Designing a minibinder against an exonuclease

An asparagine stands out on a helix of our target, an exonuclease. Both helices and a loop of our 77-residue starting minibinder converge on it. Every structure here is computed, and every change in binding is a prediction rather than a measurement.

Here is the target: MTREEWLNERKKGIGGSDASAIVGENPYKDNIKLWEEKTGRREAEDISNKPYVKYGTNMEPVLRESFKIKHPEFEVLHEENTIIKHPVYPFLFASLDGILVNKETGEKGILEIKTSEILRSMQKEKWKDSIPPNYYCQILHYLNVTGFSFVKLFAELNYDENYQATKTYTIEKKDVEEDIRYLEKKEIEFWKYVEDDKMPPLILPNL

And here is the starting binder: MLKETVEYPPANAAVLLDALYSGLKESASSGGKGKLTASEIVSLIREFYLKNADEDDLINKEELKEYIRKASEKKKQ

Folding the sequences together gives this model.
């Protein structure tokens, strides 16, 4: 599908990047702003031309290939502008940076690719031994929609001007099933407010 | 040649991806100390991109390849 068609389809449901706003884990958007966007009261900001977004978009295929080389145990599948819908709740959808197949076991997982500019010590801490909460919500959403067993988050972490690192973070679905159920419940409740054209209660962001 | 025309992914992505593959291939054929890892090439691509992408976010393919080749030669020494 085209980029424009892909953007229009995302207005018709909840994508991975929406998940954190629904549960108050998005530092930039609360659940009311998201509801306004989904009901047509607010235009979603088009950030595709911002330099850091362009960089991430252009580097994604490079990082996907770098992941393949670093992790030869996986087959990596990817198609641009695709949407996977939840089999029971089709308004929950995912667009993946890759599908992983373990060559030995056949087990299916998700590849998520992130580029992050690490300018402050607080950002360093969020990435030290775990992933930032907003990206955690995105990963839970993808695990729910796909039913796959795990996620590999492959992050290019750009510290100072001359220092970068790539890290692979792993989340197993079996270890986060309660969090998945909680997120799904909140997403279903949120979508009902959208369908009813009724403003939800504000959930204050957790910073 | 067909891989140089970008329909999907975005316009620069094909140039960057080609630079990764050619860098791996060429540095491997020089052997030993000149060999670059994928991570090293990704770092070189990032450096080149940030310094050289024009106002339309376009990268000169041959200049990027030469940048990577020179880094392999310098590492070899």
């Amino acid at each position: 599908m085209t980029r424009e068609e892909w953007l229009n389809e995302r207005k018709k449901g909840i994508g991975g990047s929406d998940a954190s706003a629904i549960v108050g884990e998005n530092p930039y958007k609360d659940n009311i702003k998201l509801w306004e966007e989904k009901t047509g009261r607010r235009e979603a900001e088009d950030i595709s031309n911002k330099p850091y977004v362009k960089y991430g978009t252009n580097m994604e295929p490079v990082l996907r290939e770098s992941f393949k080389i670093k992790h030869p145990e996986f087959e990596v599948l990817h198609e641009e502008n695709t949407i996977i819908k939840h089999p029971v709740y089709p308004f929950l959808f995912a667009s993946l940076d890759g599908i992983l197949v373990n060559k030995e076991t056949g087990e299916k997982g998700i590849l998520e690719i992130k580029t992050s500019e690490i300018l402050r010590s607080m950002q360093k801490e969020k990435w030290k031994d775990s992933i930032p909460p907003n990206y955690y919500c995105q990963i839970l959403h993808y695990l729910n929609v796909t039913g796959f067993s795990f996620v590999k988050l492959f992050a290019e972490l750009n510290y100072d001007e001359n220092y970068q690192a790539t890290k692979t973070y792993t989340i197993e679905k079996k270890d986060v099933e309660e969090d998945i159920r909680y997120l799904e419940k909140k997403e279903i409740e949120f979508w009902k407010y959208v369908e009813d054209d009724k403003m939800p209660p504000l959930i204050l962001p957790n910073l | 040649m067909l891989k140089e025309t970008v329909e999907y992914p975005p316009a620069n992505a094909a140039v960057l991806l080609d630079a990764l593959y050619s860098g791996l291939k060429e540095s491997a054929s020089s052997g030993g100390k000149g060999k670059l890892t994928a991570s090293e090439i990704v770092s070189l691509i990032r450096e080149f991109y940030l310094k050289n992408a024009d106002e339309d976010d376009l990268i000169n393919k041959e200049e990027l390849k030469e940048y990577i080749r020179k880094a392999s030669e310098k590492k070899k020494q």

That asparagine is the target's Asn58. Edits are always made in the binder, and we compare each candidate with the reference, the best design up to that point.

1. We begin with Ala13→Ile and Asp57→Gly, and get a predicted loss. In the reference, Ala13 in helix 1 rests against target Asn58 and Pro61, while loop residue Asp57 touches target Lys54 and hydrogen-bonds to Asn58. The candidate cannot be placed reliably, so crowding by isoleucine and loss of that bond are only possible explanations.

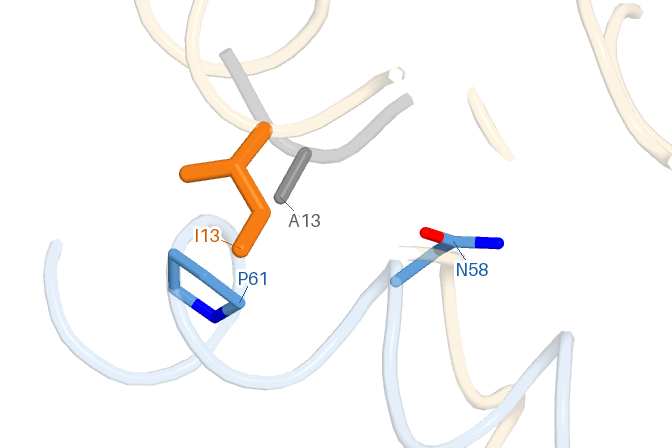
Ala13→Ile is overlaid on the reference pose, with the old side chain gray, the new one orange, and target Asn58 and Pro61 blue. Dashes in these pictures mark polar contacts in a single prediction; the discussion ignores those that don't recur across predictions.

2. Ala13→Pro with Ser39→Asp gives a predicted gain. Proline keeps the contact with target Pro61, though not Asn58. In helix 2, Ser39 only grazes target Thr166, whereas aspartate forms a salt bridge with target Lys70. Target Lys54 also gains a salt bridge to binder Asp57 and a hydrogen bond to the backbone of binder Glu55. Charge pairing plausibly helps, though we cannot separate the edits. Both enter the reference.

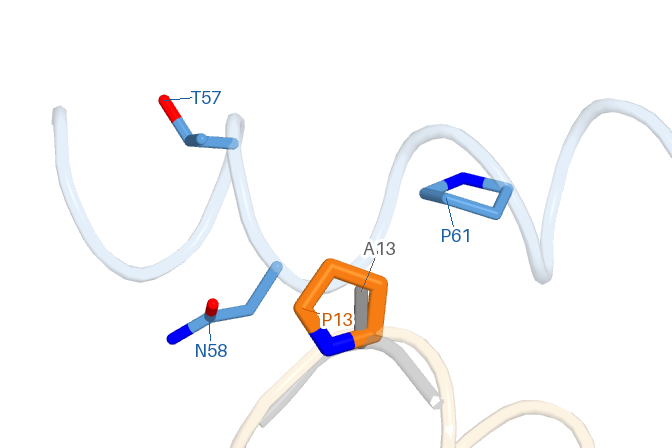
Ala13→Pro is shown beside target Thr57, Asn58 and Pro61.

3. Next come Tyr21→Phe and Asp57→Gly, and the result is a predicted loss. In helix 1, phenylalanine still lies against target Glu65 but lacks the hydroxyl that bonds to it. Glycine gives up the salt bridge to target Lys54 and the hydrogen bond to Asn58. New packing by binder Asn12 and Leu17 apparently fails to compensate.

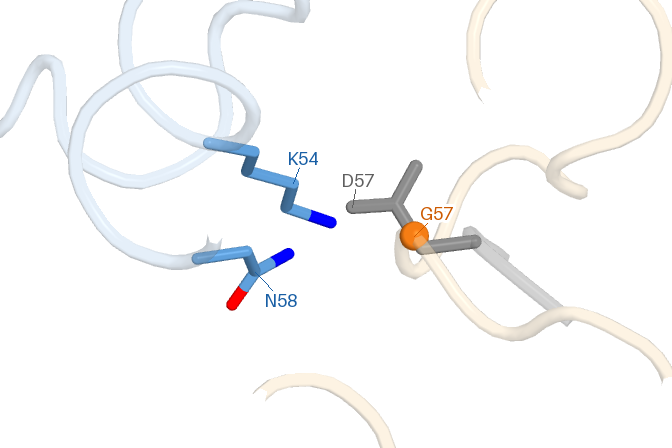
Asp57→Gly is shown with target Lys54 and Asn58.

4. Leu16→Trp and Asp39→Trp bring a large predicted loss. Leu16, in helix 1, normally sits against target Asn58, and Asp39 pairs with target Lys70. No dependable binding arrangement emerges. Perhaps the big rings do not fit, and tryptophan cannot replace aspartate's charge.

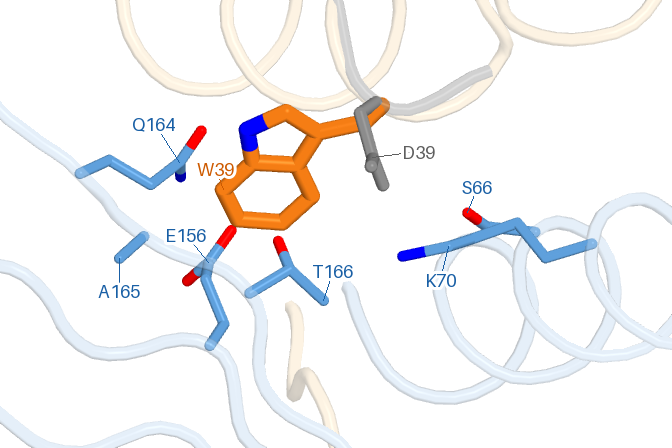
Asp39→Trp is overlaid on the reference pose near target Ser66, Lys70, Glu156, Gln164 and Thr166.

5. For Val42→His with Leu50→Tyr, both in helix 2, the predicted loss is large. Val42 brushes a patch that includes target Met59, Val62 and Leu63, while Leu50 has no consistent partner. The candidate's placement is uncertain, but a larger, polar histidine may suit that greasy patch poorly.

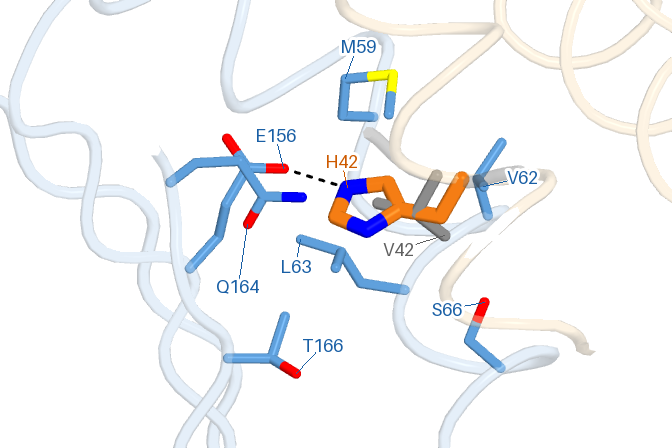
Val42→His appears among target Met59, Val62, Leu63, Ser66, Glu156, Gln164 and Thr166.

6. Now take Ala38→Leu and Tyr49→Lys, also in helix 2: a large predicted loss. Ala38 sits against target Ser66, and Tyr49 leans on target Tyr55 while hydrogen-bonding to Asn58. Without a trustworthy model, we can only suspect that leucine is too bulky, or that flexible lysine is a poor substitute for the ring and hydroxyl.

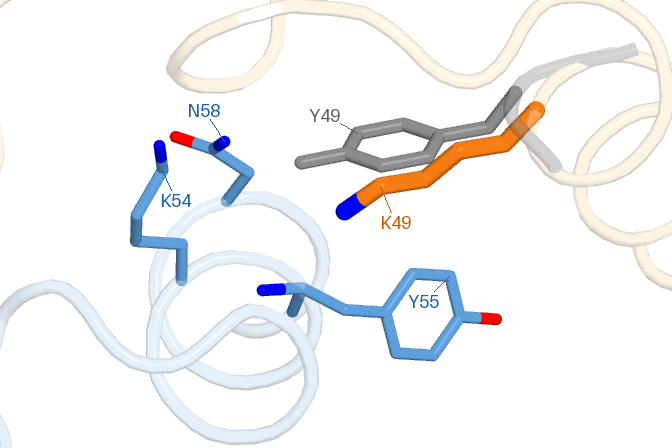
Tyr49→Lys is overlaid on the reference pose beside target Lys54, Tyr55 and Asn58.

7. Pairing Leu20→Tyr with Arg46→Asn produces a large predicted loss. Leu20, in helix 1, contacts target Val62 and Glu65. Arg46, in helix 2, lies along target Tyr55, hydrogen-bonds to Asn158 and forms a salt bridge with Glu117. The new contacts cannot be established, although burying a tyrosine hydroxyl or leaving asparagine without partners could be costly.

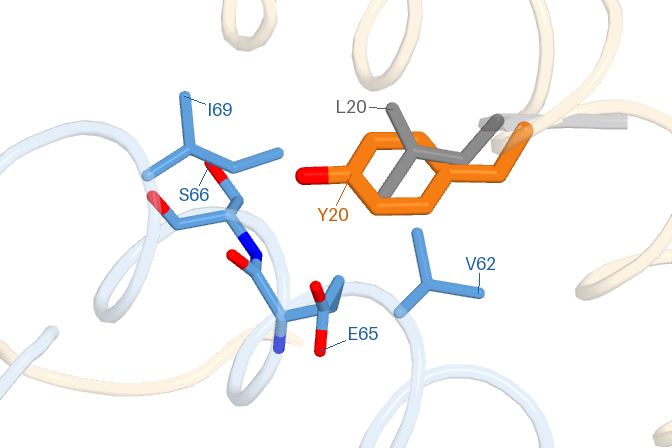
Leu20→Tyr is overlaid on the reference pose near target Val62, Glu65, Ser66 and Ile69.

8. At the same positions, Leu20→Phe and Arg46→Thr yield a large predicted gain. Phenylalanine keeps leucine's partners and extends to target Ser66 and Ile69. Threonine trades arginine's links to target Glu117 and Asn158 for hydrogen bonds to Tyr55 and Glu156. Binder Leu16 and Leu17 also pack more widely, though binder Ser43 loses its bond to target Gln164. Fuller hydrophobic coverage and short polar bonds may both contribute. This becomes the reference.

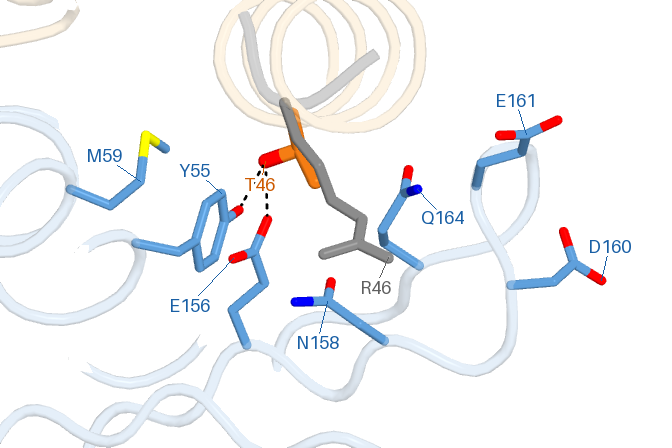
Arg46→Thr is shown with target residues including Tyr55, Glu156, Asn158 and Gln164.

9. With Ala11→Leu and Leu16→Val, we see a large predicted loss. The backbone of loop residue Ala11 hydrogen-bonds to target Asn58, and Leu16 now touches both Asn58 and Met59 of the target. The modelled complex is unreliable. Leucine might disturb the loop, or the shorter valine, less comfortable in helices, might leave a gap.

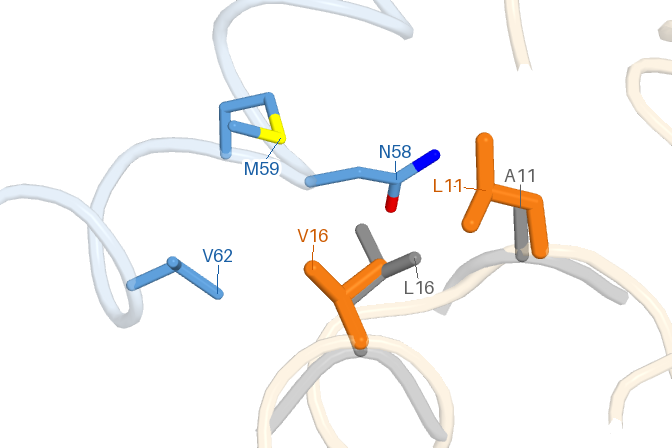
Leu16→Val and Ala11→Leu appear with target Asn58, Met59 and Val62.

10. Tyr21→Arg and Glu47→Lys lead to a predicted gain. Arginine replaces tyrosine's hydrogen bond and packing at target Glu65 with a salt bridge. Position 47, in helix 2, only skims target Glu161 and Asn162 before and after, but reversing its charge may relieve repulsion. Either edit could be responsible, and we carry both forward.

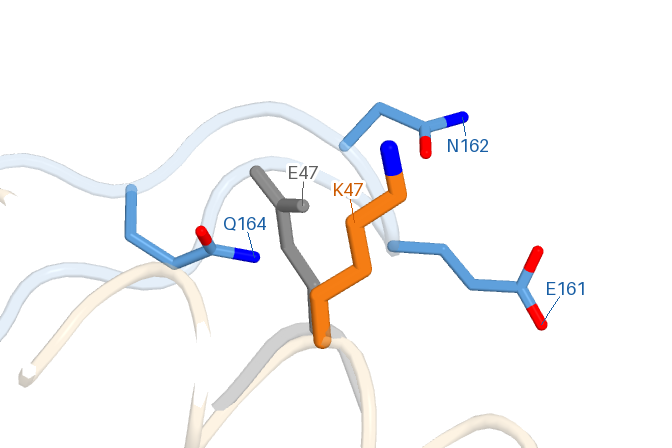
Glu47→Lys is shown near target Glu161, Asn162 and Gln164.

11. Thr46→Arg with Leu50→Phe leaves predicted binding about the same. Arginine recovers its links to target Glu117 and Asn158 at the expense of threonine's hydrogen bonds. Leu50 by now touches target Tyr55, and phenylalanine adds Tyr52, while binder Leu24 and Lys51 lose contacts. These changes may balance out, and we keep the reference.

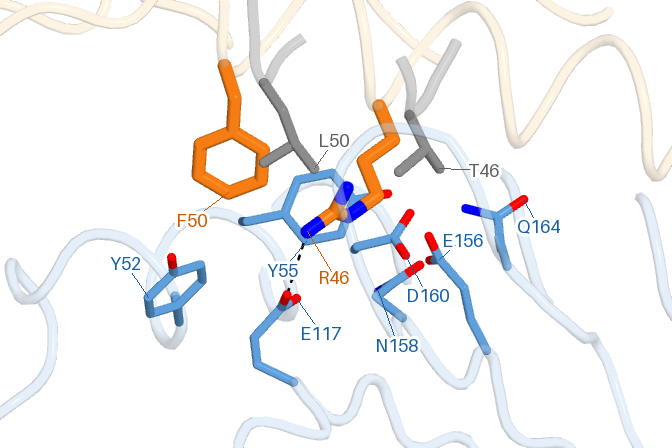
Thr46→Arg and Leu50→Phe appear with target residues including Tyr52, Tyr55, Glu117, Glu156 and Asn158.

12. From Lys25→Ala and Ser30→Ala we get essentially no predicted change. Neither position, one in helix 1 and one in a loop, holds a lasting target contact before or after, which probably explains it. The reference stands.

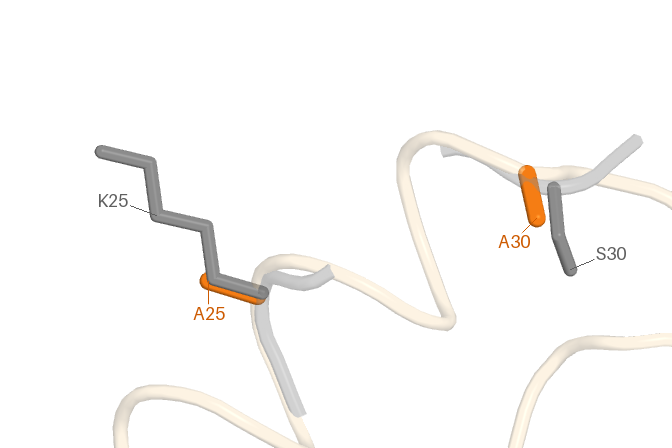
Lys25→Ala and Ser30→Ala are shown with no target residue close enough to draw.

13. Combining Ala38→Leu and Asp39→Leu results in a predicted loss. Position 38 shifts from target Ser66 and Ile69 to Ile69 and Lys70. Leu39 merely grazes target Thr166, and the salt bridge to Lys70 disappears. Hydrophobic contact with that lysine seems a poor exchange for charge pairing, though bulk at 38 could also matter.

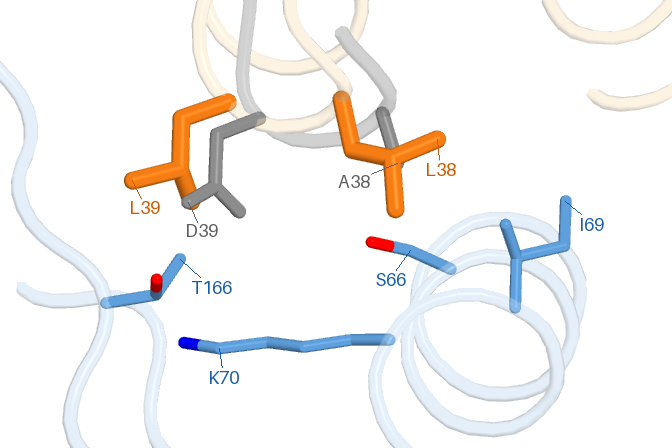
Ala38→Leu and Asp39→Leu are shown with target Ser66, Ile69, Lys70 and Thr166.

14. Asp39→Ala together with Lys47→Gly comes out as a predicted loss. Alanine forfeits the salt bridge to target Lys70 and scarcely reaches Ser66. Glycine, like lysine, has only glancing contact near target Glu161, but it removes a positive charge and may loosen the helix.

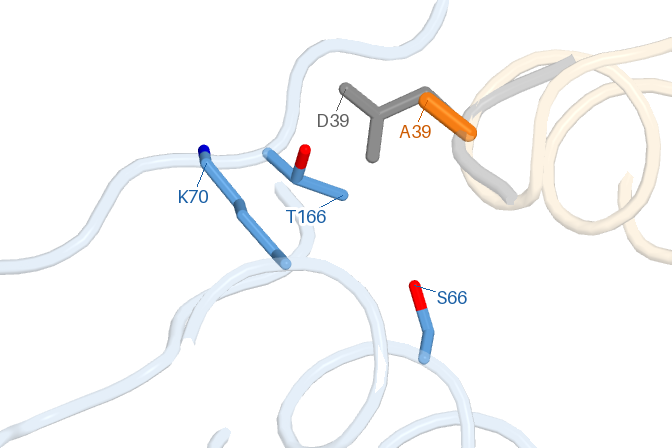
Asp39→Ala appears beside target Ser66, Lys70 and Thr166.

15. Lys47→Leu and Tyr49→Phe give a large predicted loss. Leucine lies more closely against target Glu161 and Gln164 but carries no charge. Phenylalanine retains contact with target Tyr55 and loses the hydrogen bond to Asn58. Binder Leu24 also leaves target Ile69, and binder Lys51 loses its bond to target Asn162. The missing hydroxyl is a reasonable suspect, as is the missing charge.

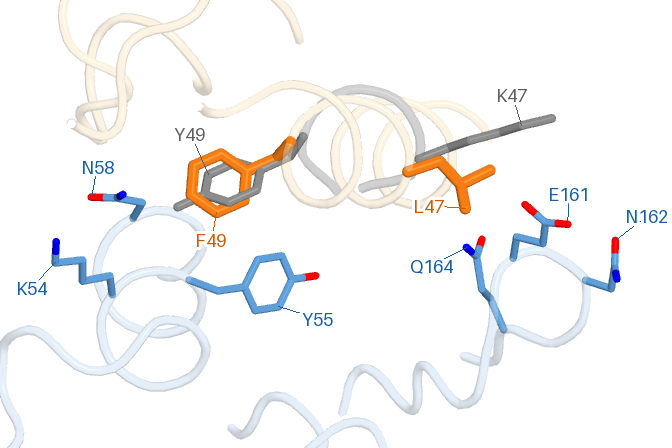
Lys47→Leu and Tyr49→Phe are shown with target Lys54, Tyr55, Asn58, Glu161, Asn162 and Gln164.

Our best design is therefore candidate 10, a large predicted gain over the start, with a confidently modelled interface. It carries Ala13→Pro, Leu20→Phe, Tyr21→Arg, Ser39→Asp, Arg46→Thr and Glu47→Lys.

Here is its sequence: MLKETVEYPPANPAVLLDAFRSGLKESASSGGKGKLTADEIVSLITKFYLKNADEDDLINKEELKEYIRKASEKKKQ

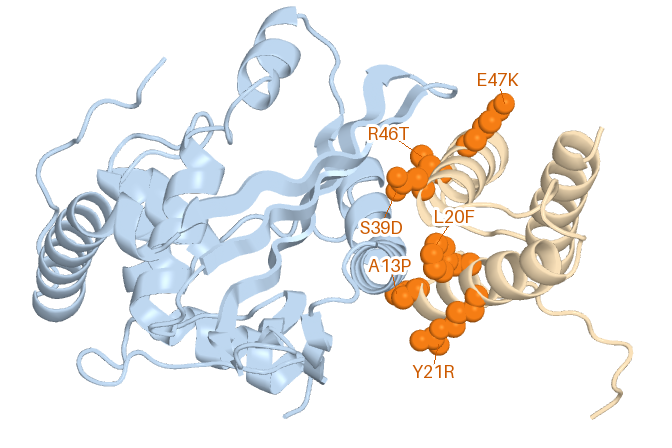
The final complex shows the target in pale blue, the binder in pale orange, and side chains that differ from the start as orange spheres.

So what does this target want? The edits come in pairs, so preferences at single positions remain inferences. The predictions favor a hydrophobic face against target Met59, Pro61, Val62, Leu63 and Ile69, supplied by binder Pro13, Leu16, Leu17, Phe20, Leu24, Val42 and Ile45, with a small residue at 38.

Around that face, they favor complementary charges: binder Asp39 for target Lys70, Asp57 for target Lys54, Arg21 for target Glu65, and perhaps Lys47 near target Glu161. They also favor hydrogen bonds to target Asn58 from binder Tyr49 and the Ala11 backbone. Binder position 46 appears to accept either threonine or arginine, each finding its own polar partners.

The predictions argue against designs that strip away the binder's acids at 39 and 57 or its hydroxyl at 49, resize Leu16, or put polar rings at 20 and 42.